# A nanobody against the UPF0122 protein FRC54_01050

The surface this nanobody covers is built from helices, with aromatic and aliphatic side chains lying among charged ones. It belongs to the UPF0122 protein FRC54_01050 from Lachnospiraceae, and the sequence shown may be a single domain.

Target: MEEKVHDGLLFDFYGELLTDKQKKIFREYAFEDLSLSEMAGEFSMSRQGISEMIHRVSGLLRGYEEKLGLLAEYQRIEGLAKEIAESDDIGVCHRKAEEIMKQL

Starting nanobody: QVQLQESGGGLVQAGGSLRLSCAASGSILLIYRRDWDRQAPGKQRELVATIILGFLTFYADSVKGRFTISRDNAKNTVYLQMNSLKPEDTAVYYCNARGSESPNERFSYWGQGTQVTVSS

Structure prediction before any mutation:
Amino acid sequence: MEEKVHDGLLFDFYGELLTDKQKKIFREYAFEDLSLSEMAGEFSMSRQGISEMIHRVSGLLRGYEEKLGLLAEYQRIEGLAKEIAESDDIGVCHRKAEEIMKQL
Amino acid sequence: QVQLQESGGGLVQAGGSLRLSCAASGSILLIYRRDWDRQAPGKQRELVATIILGFLTFYADSVKGRFTISRDNAKNTVYLQMNSLKPEDTAVYYCNARGSESPNERFSYWGQGTQVTVSS
Repeated sequence: MEEKVHDGLLFDFYGELLTDKQKKIFREYAFEDLSLSEMAGEFSMSRQGISEMIHRVSGLLRGYEEKLGLLAEYQRIEGLAKEIAESDDIGVCHRKAEEIMKQL
Repeated sequence: QVQLQESGGGLVQAGGSLRLSCAASGSILLIYRRDWDRQAPGKQRELVATIILGFLTFYADSVKGRFTISRDNAKNTVYLQMNSLKPEDTAVYYCNARGSESPNERFSYWGQGTQVTVSS
């Protein structure tokens, strides 16, 4: 699993719980393809300081997911929906639809 | 592939209301977050409202209490109800959908935007 992509998913779910500075730094890291050097210049921090902040924010996001599990729940429902969309077997579709309904 | 279509923008006097709509089509079961952003001339794009998993909502401080984001699951459409509009709400409003096709994938799609103009 690519760690940066996973952290981006966590940010989409939990990012609004971060401070404005944490959100800005993480968004630039995860979605805007800015380098650590570009970010260091923007925030008047060392490259090491930016890297440490990104790691710390990643830890916060993972901690929220450990407690709340919203991404994992979404991913399970997504998987069931894809199986339905790819199936020609109405029995499979009905069973997977029932599993989705139990999660709601 | 997700396609987004905004509608409901227009000209309105200060104190008035508008409701923006953003209809989604395509791989809509894969969407977990819908946003409204706005961008005024000469300003950076800013997040206005967010709805996650259809129920978790967040708002920019500048619009709290005046704007409400909601989702109609049957129509795969999110709305932005904008009340007590002010001239400073004048902007192009964009909707965004974020989703995932697998545990290691993330997508983000934007609509083309709708103009909201609030005259004094």

Numbering runs sequentially along each chain, not by an antibody scheme. All structures and outcomes here are computed, with none measured in an assay.

At the start, the binder's CDR1 loop reaches from target D12 to Y74, E78 and A81. CDR2 lies against target F13, L70 and E16, while CDR3 spans target G8 to K82. Each candidate is made from, and compared with, the baseline: the best design so far.

## CDR3 near the target's first helix

Would R98W, in CDR3, make the binder better?

Result: Probably not; predicted binding is worse. Binder R98 packs on target D12 and forms a salt bridge with it, whereas the tryptophan candidate has no reliable pose. A bulky, neutral ring is plausibly a poor partner for that carboxylate.

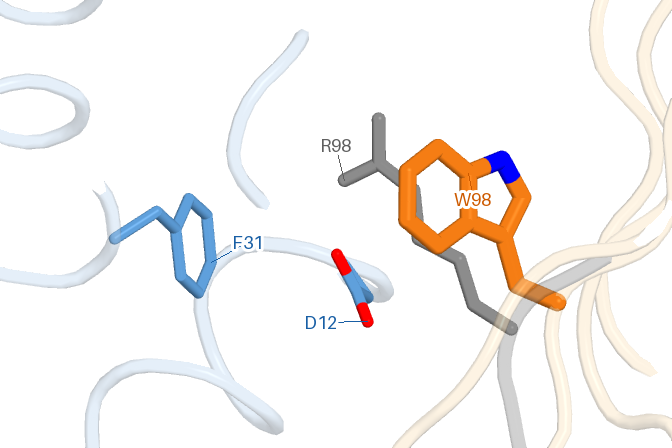
R98W beside target D12 and F31, with the old side chain gray, the new one orange and target residues blue. Throughout, dashed lines are the polar contacts of just the one model drawn; the text follows the consensus of the predictions, so the two can differ.

Does R98K tend to improve or spoil binding?

Result: It is predicted to improve it, and K98 enters the baseline. Lysine still packs on target D12, although the salt bridge disappears. The contacts do not explain the gain; perhaps a slimmer positive side chain fits more easily where binder R106 also engages D12.

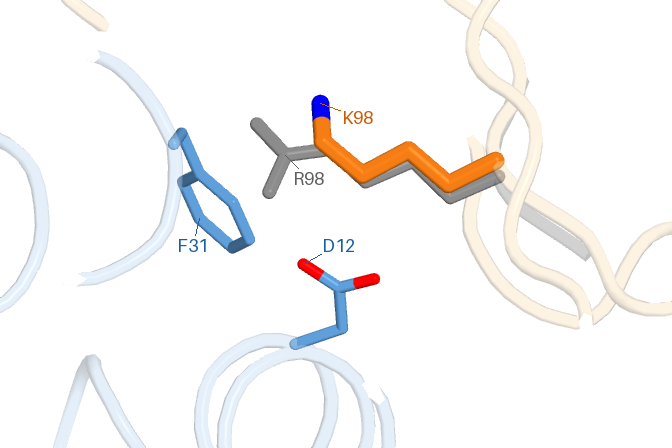
R98K with target D12 and F31.

With N104V, farther along CDR3, would you expect a stronger or weaker binder?

Result: Weaker, by prediction, so N104 stays. The asparagine only grazes target E2 and V5, while valine packs on E2. Setting a nonpolar group against a charged one may be a poor trade.

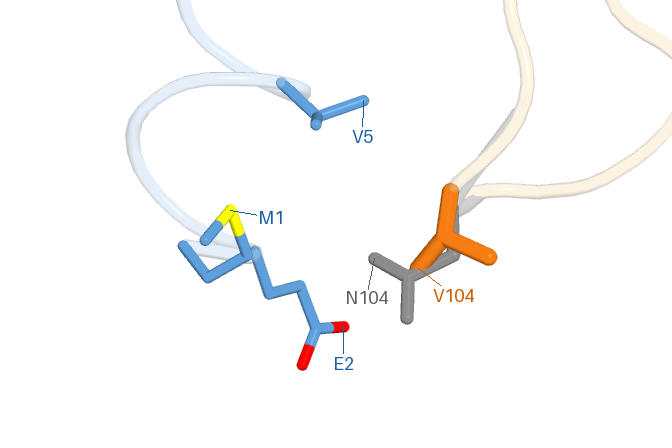
N104V with target M1, E2 and V5.

## CDR2 and the CDR3 loop

Is there any binding penalty from L53Y/S100P, in CDR2 and CDR3 respectively?

Result: Yes, a large predicted penalty, and the pair is dropped. Binder L53 sits against target F13, L70 and Y74, and S100 lightly brushes target L9, Y74 and E78. Afterward, the complex cannot be placed with confidence. Tyrosine could crowd the hydrophobic patch, or proline could distort the loop; we cannot separate them.

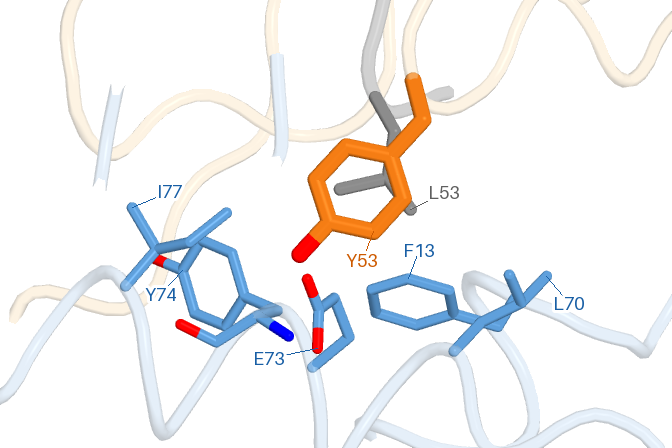
L53Y, from L53Y/S100P, with target F13, L70, E73, Y74 and I77.

Would L53M/E105P, in the same loops, make a better binder?

Result: Probably, yes; predicted binding improves, and both substitutions join the baseline. Methionine keeps leucine's packing on target F13 and Y74 and reaches E73, while binder F55 takes over L70. At CDR3 position 105, glutamate's faint touch on target V5 and L9 gives way to a proline with no consistent contact in this model. A flexible hydrophobic chain and a stiffer loop could each help, but neither is tested alone here.

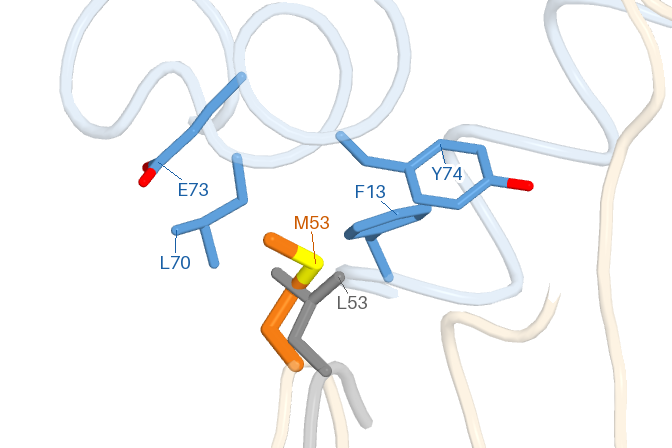
L53M, from L53M/E105P, with target F13, L70, E73 and Y74.

What about F107Y in CDR3: does it tend to help or harm binding?

Result: It helps in the model, and Y107 is carried forward. Neither ring makes steady contact with the target, so the effect is presumably indirect. Neighboring R106 gains packing on target G8 and a hydrogen bond to its backbone, while binder R33 loses its salt bridge to target E16.

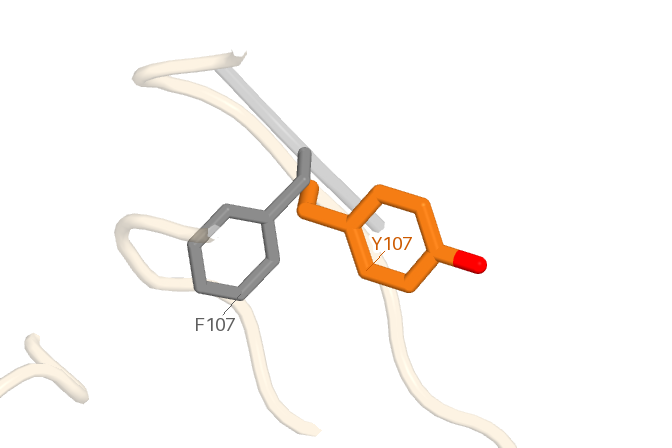
F107Y, with no target residue close enough to be drawn.

## CDR1 and the CDR3 loop

If we make Y32L in CDR1, would you call the binder stronger or weaker?

Result: Much weaker, as computed, and Y32 stays. This tyrosine packs on target L9, D12, F13 and Y74 and hydrogen-bonds to D12. With leucine, no dependable pose emerges. Hydrophobicity alone seems insufficient where tyrosine offers both a broad ring and a hydroxyl.

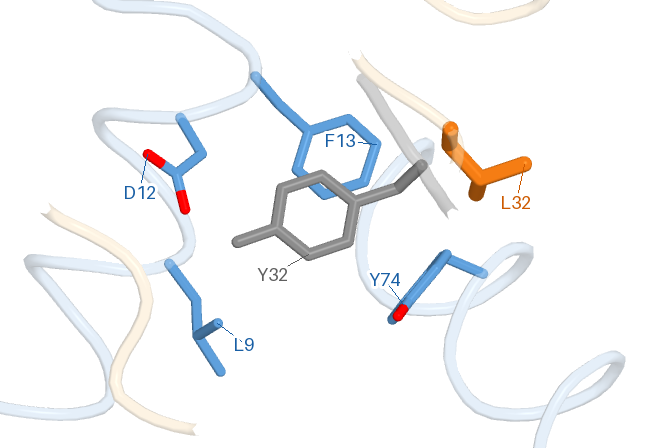
Y32L with target L9, D12, F13 and Y74.

Does Y32A/R106K, spanning CDR1 and CDR3, carry any penalty?

Result: Yes, a heavy one is predicted, and the baseline stands. Alanine removes the tyrosine ring. Lysine replaces an arginine that packs on target G8, L9, D12 and F31, bonds to the G8 backbone and forms a salt bridge with D12. The pose becomes uncertain. Since losing Y32 is already costly, we learn little about lysine at 106.

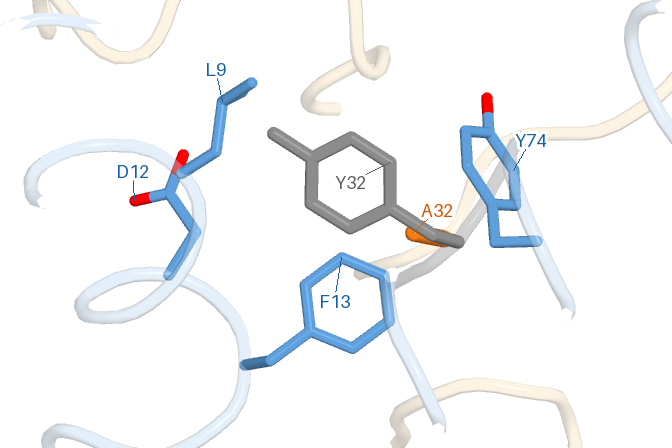
Y32A, from Y32A/R106K, with target L9, D12, F13 and Y74.

Would P105T, back in CDR3, improve the binder?

Result: Probably not; it looks worse in the prediction, so proline remains. In the current baseline, P105 packs on target V5, whereas threonine only skims V5 and L9. Binder S100 loses its hydrogen bond to target E78, and R106 its bond to the G8 backbone. New contacts from binder R33 to target E16 and binder N104 to target E2 evidently do not compensate. Proline may be holding the loop in shape.

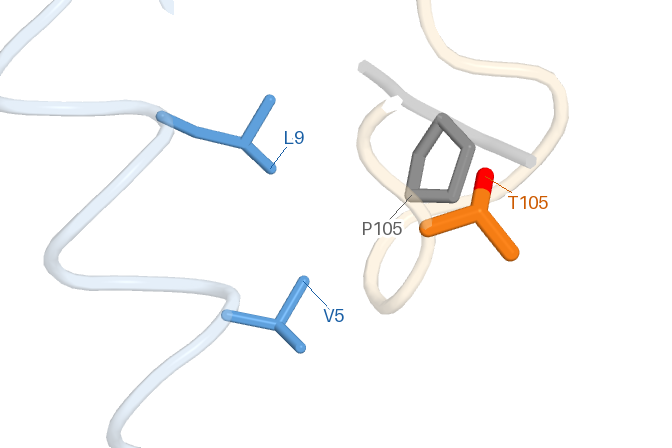
P105T with target V5 and L9.

Can you tell whether L30Y, in CDR1, improves or spoils binding?

Result: It seems to do neither; predicted binding is about the same, and L30 is kept. Both residues hydrogen-bond through their backbone to target Y74 and pack on E78 and K82. Tyrosine also reaches target A81, and binder S100 gains a hydrogen bond to Y74, but binder R106 lets go of target G8. Gains and losses may cancel.

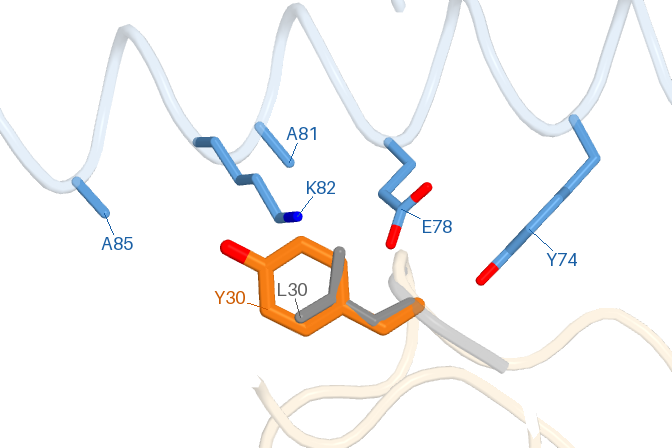
L30Y with target Y74, E78, A81, K82 and A85.

## Around target F13, Y74 and the first helix

Given L56F/G99D, in CDR2 and CDR3, do you expect stronger or weaker binding?

Result: Far weaker in the model, so neither is adopted. Binder L56 lies at the fringe of target F13 and L70, and G99 just meets target Y74. The candidate yields no trustworthy pose. Added bulk, or a negative charge facing an acidic surface, might be responsible.

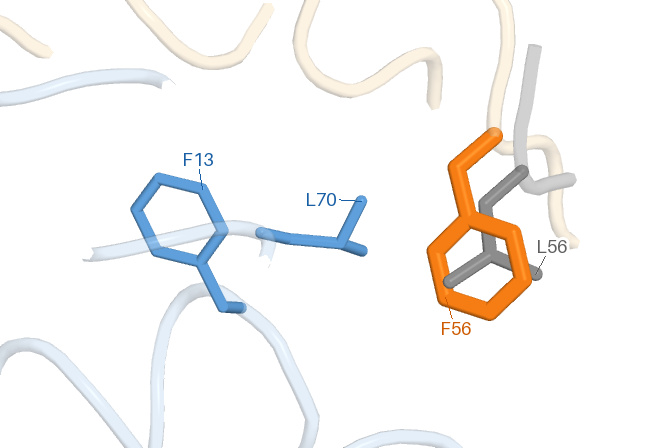
L56F, from L56F/G99D, with target F13 and L70.

Is there a binding cost to I52F in CDR2?

Result: Yes, a large predicted cost, and I52 stays. Isoleucine packs on target F13; with phenylalanine, the binder finds no convincing position. Aromatic rings can pack well together, but there may be no room for another here.

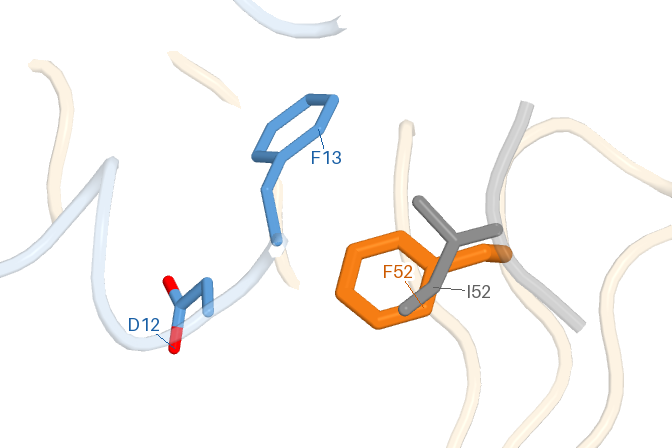
I52F with target D12 and F13.

Would L30H, in CDR1, give a better binder?

Result: Probably not; computed binding is worse, and leucine remains. Histidine keeps the backbone bond to target Y74 and the packing on E78, and adds a hydrogen bond to E78, but no longer packs on K82. Binder F55 leaves target L70, and binder S100 and R106 lose their hydrogen bonds to target E78 and G8. Leucine and tyrosine both reach K82, so that coverage may matter more than an extra polar bond.

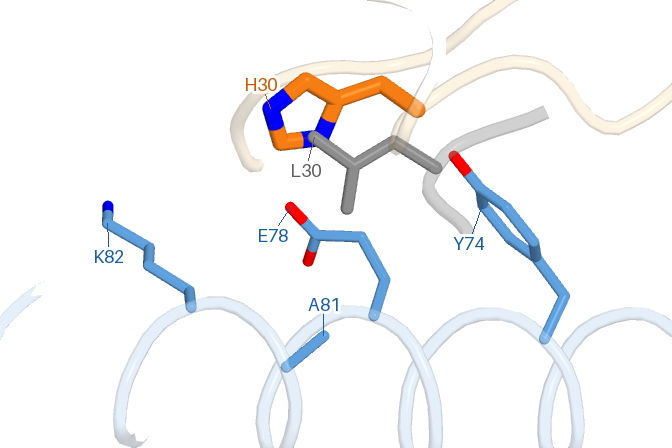
L30H with target Y74, E78, A81 and K82.

Does P105R, in CDR3, tend to improve binding or spoil it?

Result: It is predicted to spoil it badly, so P105 is retained. Arginine makes only glancing contact with target V5, where proline packs. As with threonine, the bonds from binder S100 to target E78 and binder R106 to target G8 vanish. Binder R33 regains target E16 and S100 packs on target Y74, yet the pattern again suggests that proline organizes the loop. The contacts leave arginine's larger penalty unexplained.

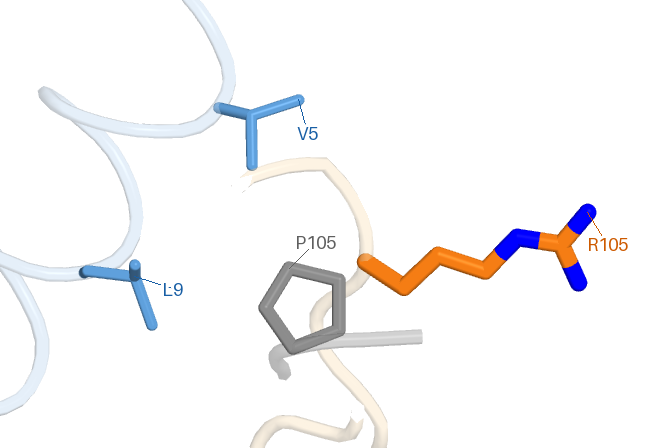
P105R with target V5 and L9.

With G99V in CDR3, is the binder likely to be stronger or weaker?

Result: Weaker, the model says, and G99 stays. Valine, like glycine, scarcely meets target Y74. Binder L30 gains packing on target Y74 and I77, and binder L56 on target Y14, but S100 loses its hydrogen bond to target E78. The loop may need glycine's small size or backbone freedom, which would also fit the aspartate candidate.

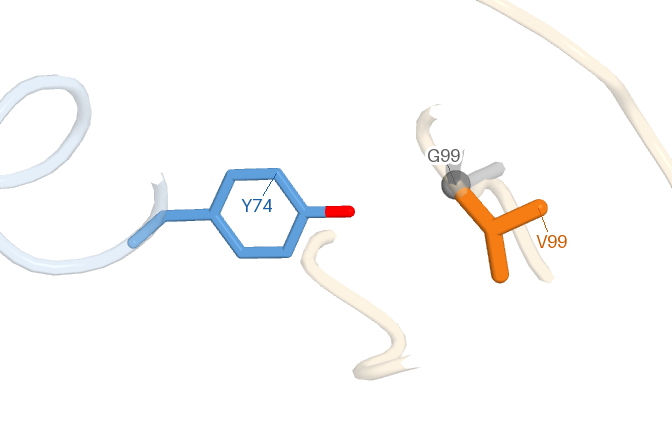
G99V with target Y74.

Any penalty from I31L/L56V, in CDR1 and CDR2?

Result: Yes, a predicted penalty, and the baseline is unchanged. Position 31 gives up its light touch on target Y74, and position 56 loses target F13 while still brushing L70. Binder L30 gains packing on target Y74 and I77, and binder R33 recovers its salt bridge to target E16. These shifts do not clearly explain the decline or single out either substitution.

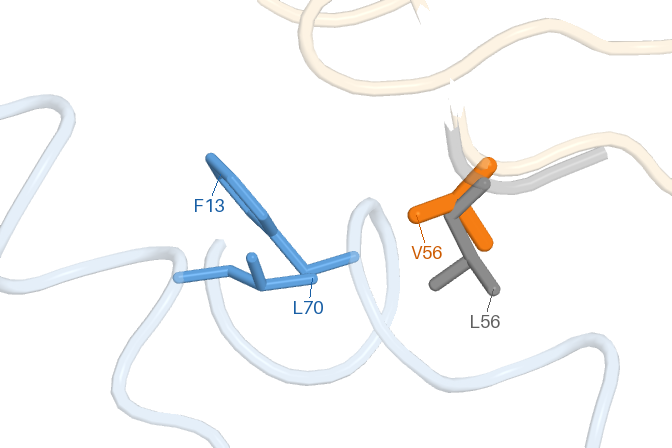
L56V, from I31L/L56V, with target F13 and L70.

Would R106S, in CDR3, make the binder better?

Result: Probably not; predicted binding is far worse, and R106 stays. Serine hydrogen-bonds to target D12 but loses arginine's salt bridge, its bond to the G8 backbone and all its packing. Binder K98 now forms a salt bridge with D12, binder R33 forms one with target E16, and binder S100 bonds to target Y74. Even so, arginine's combination of reach and charge appears hard to replace.

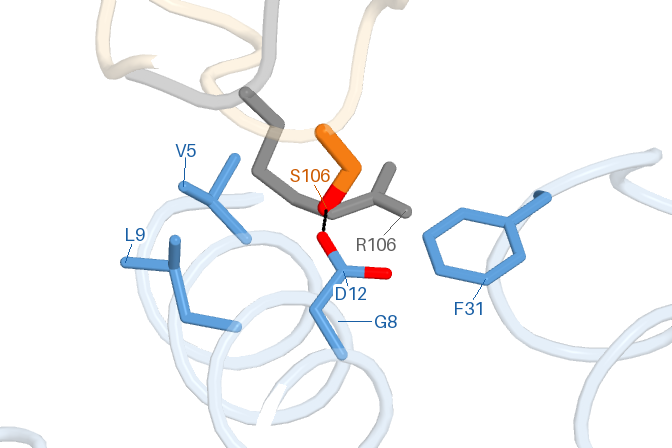
R106S with target V5, G8, L9, D12 and F31.

## The interface as a whole

The best design carries L53M/R98K/E105P/F107Y. It is predicted to bind far better than the start, with moderate confidence in its modelled interface.

Final nanobody: QVQLQESGGGLVQAGGSLRLSCAASGSILLIYRRDWDRQAPGKQRELVATIIMGFLTFYADSVKGRFTISRDNAKNTVYLQMNSLKPEDTAVYYCNAKGSESPNPRYSYWGQGTQVTVSS

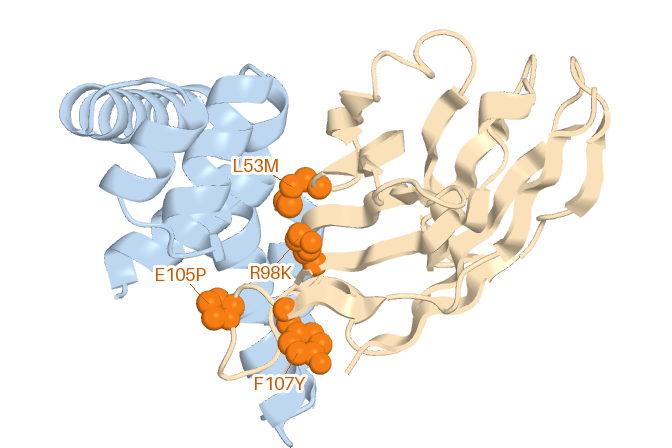
The final complex, with the target pale blue, the binder pale orange and side chains that differ from the start as orange spheres.

The predictions favor a binder that surrounds target D12 and covers the hydrophobic surface beside it. Binder Y32 and R106 appear to carry this interface, each combining broad packing with a polar bond to D12. Nearby, binder position 98 does best with lysine.

Against target F13, the predictions favor aliphatic side chains: isoleucine at binder position 52 and methionine at 53, the latter tested only alongside E105P. Binder position 30 accepts leucine or tyrosine across target E78 and K82. In CDR3, glycine at 99, asparagine at 104, proline at 105 and tyrosine at 107 are preferred, perhaps partly for loop shape.

The models argue against large rings at binder positions 52 and 98, histidine at 30, and shrinking Y32 or R106. They also warn against chasing individual bonds, since several candidates gain a salt bridge and still lose predicted binding.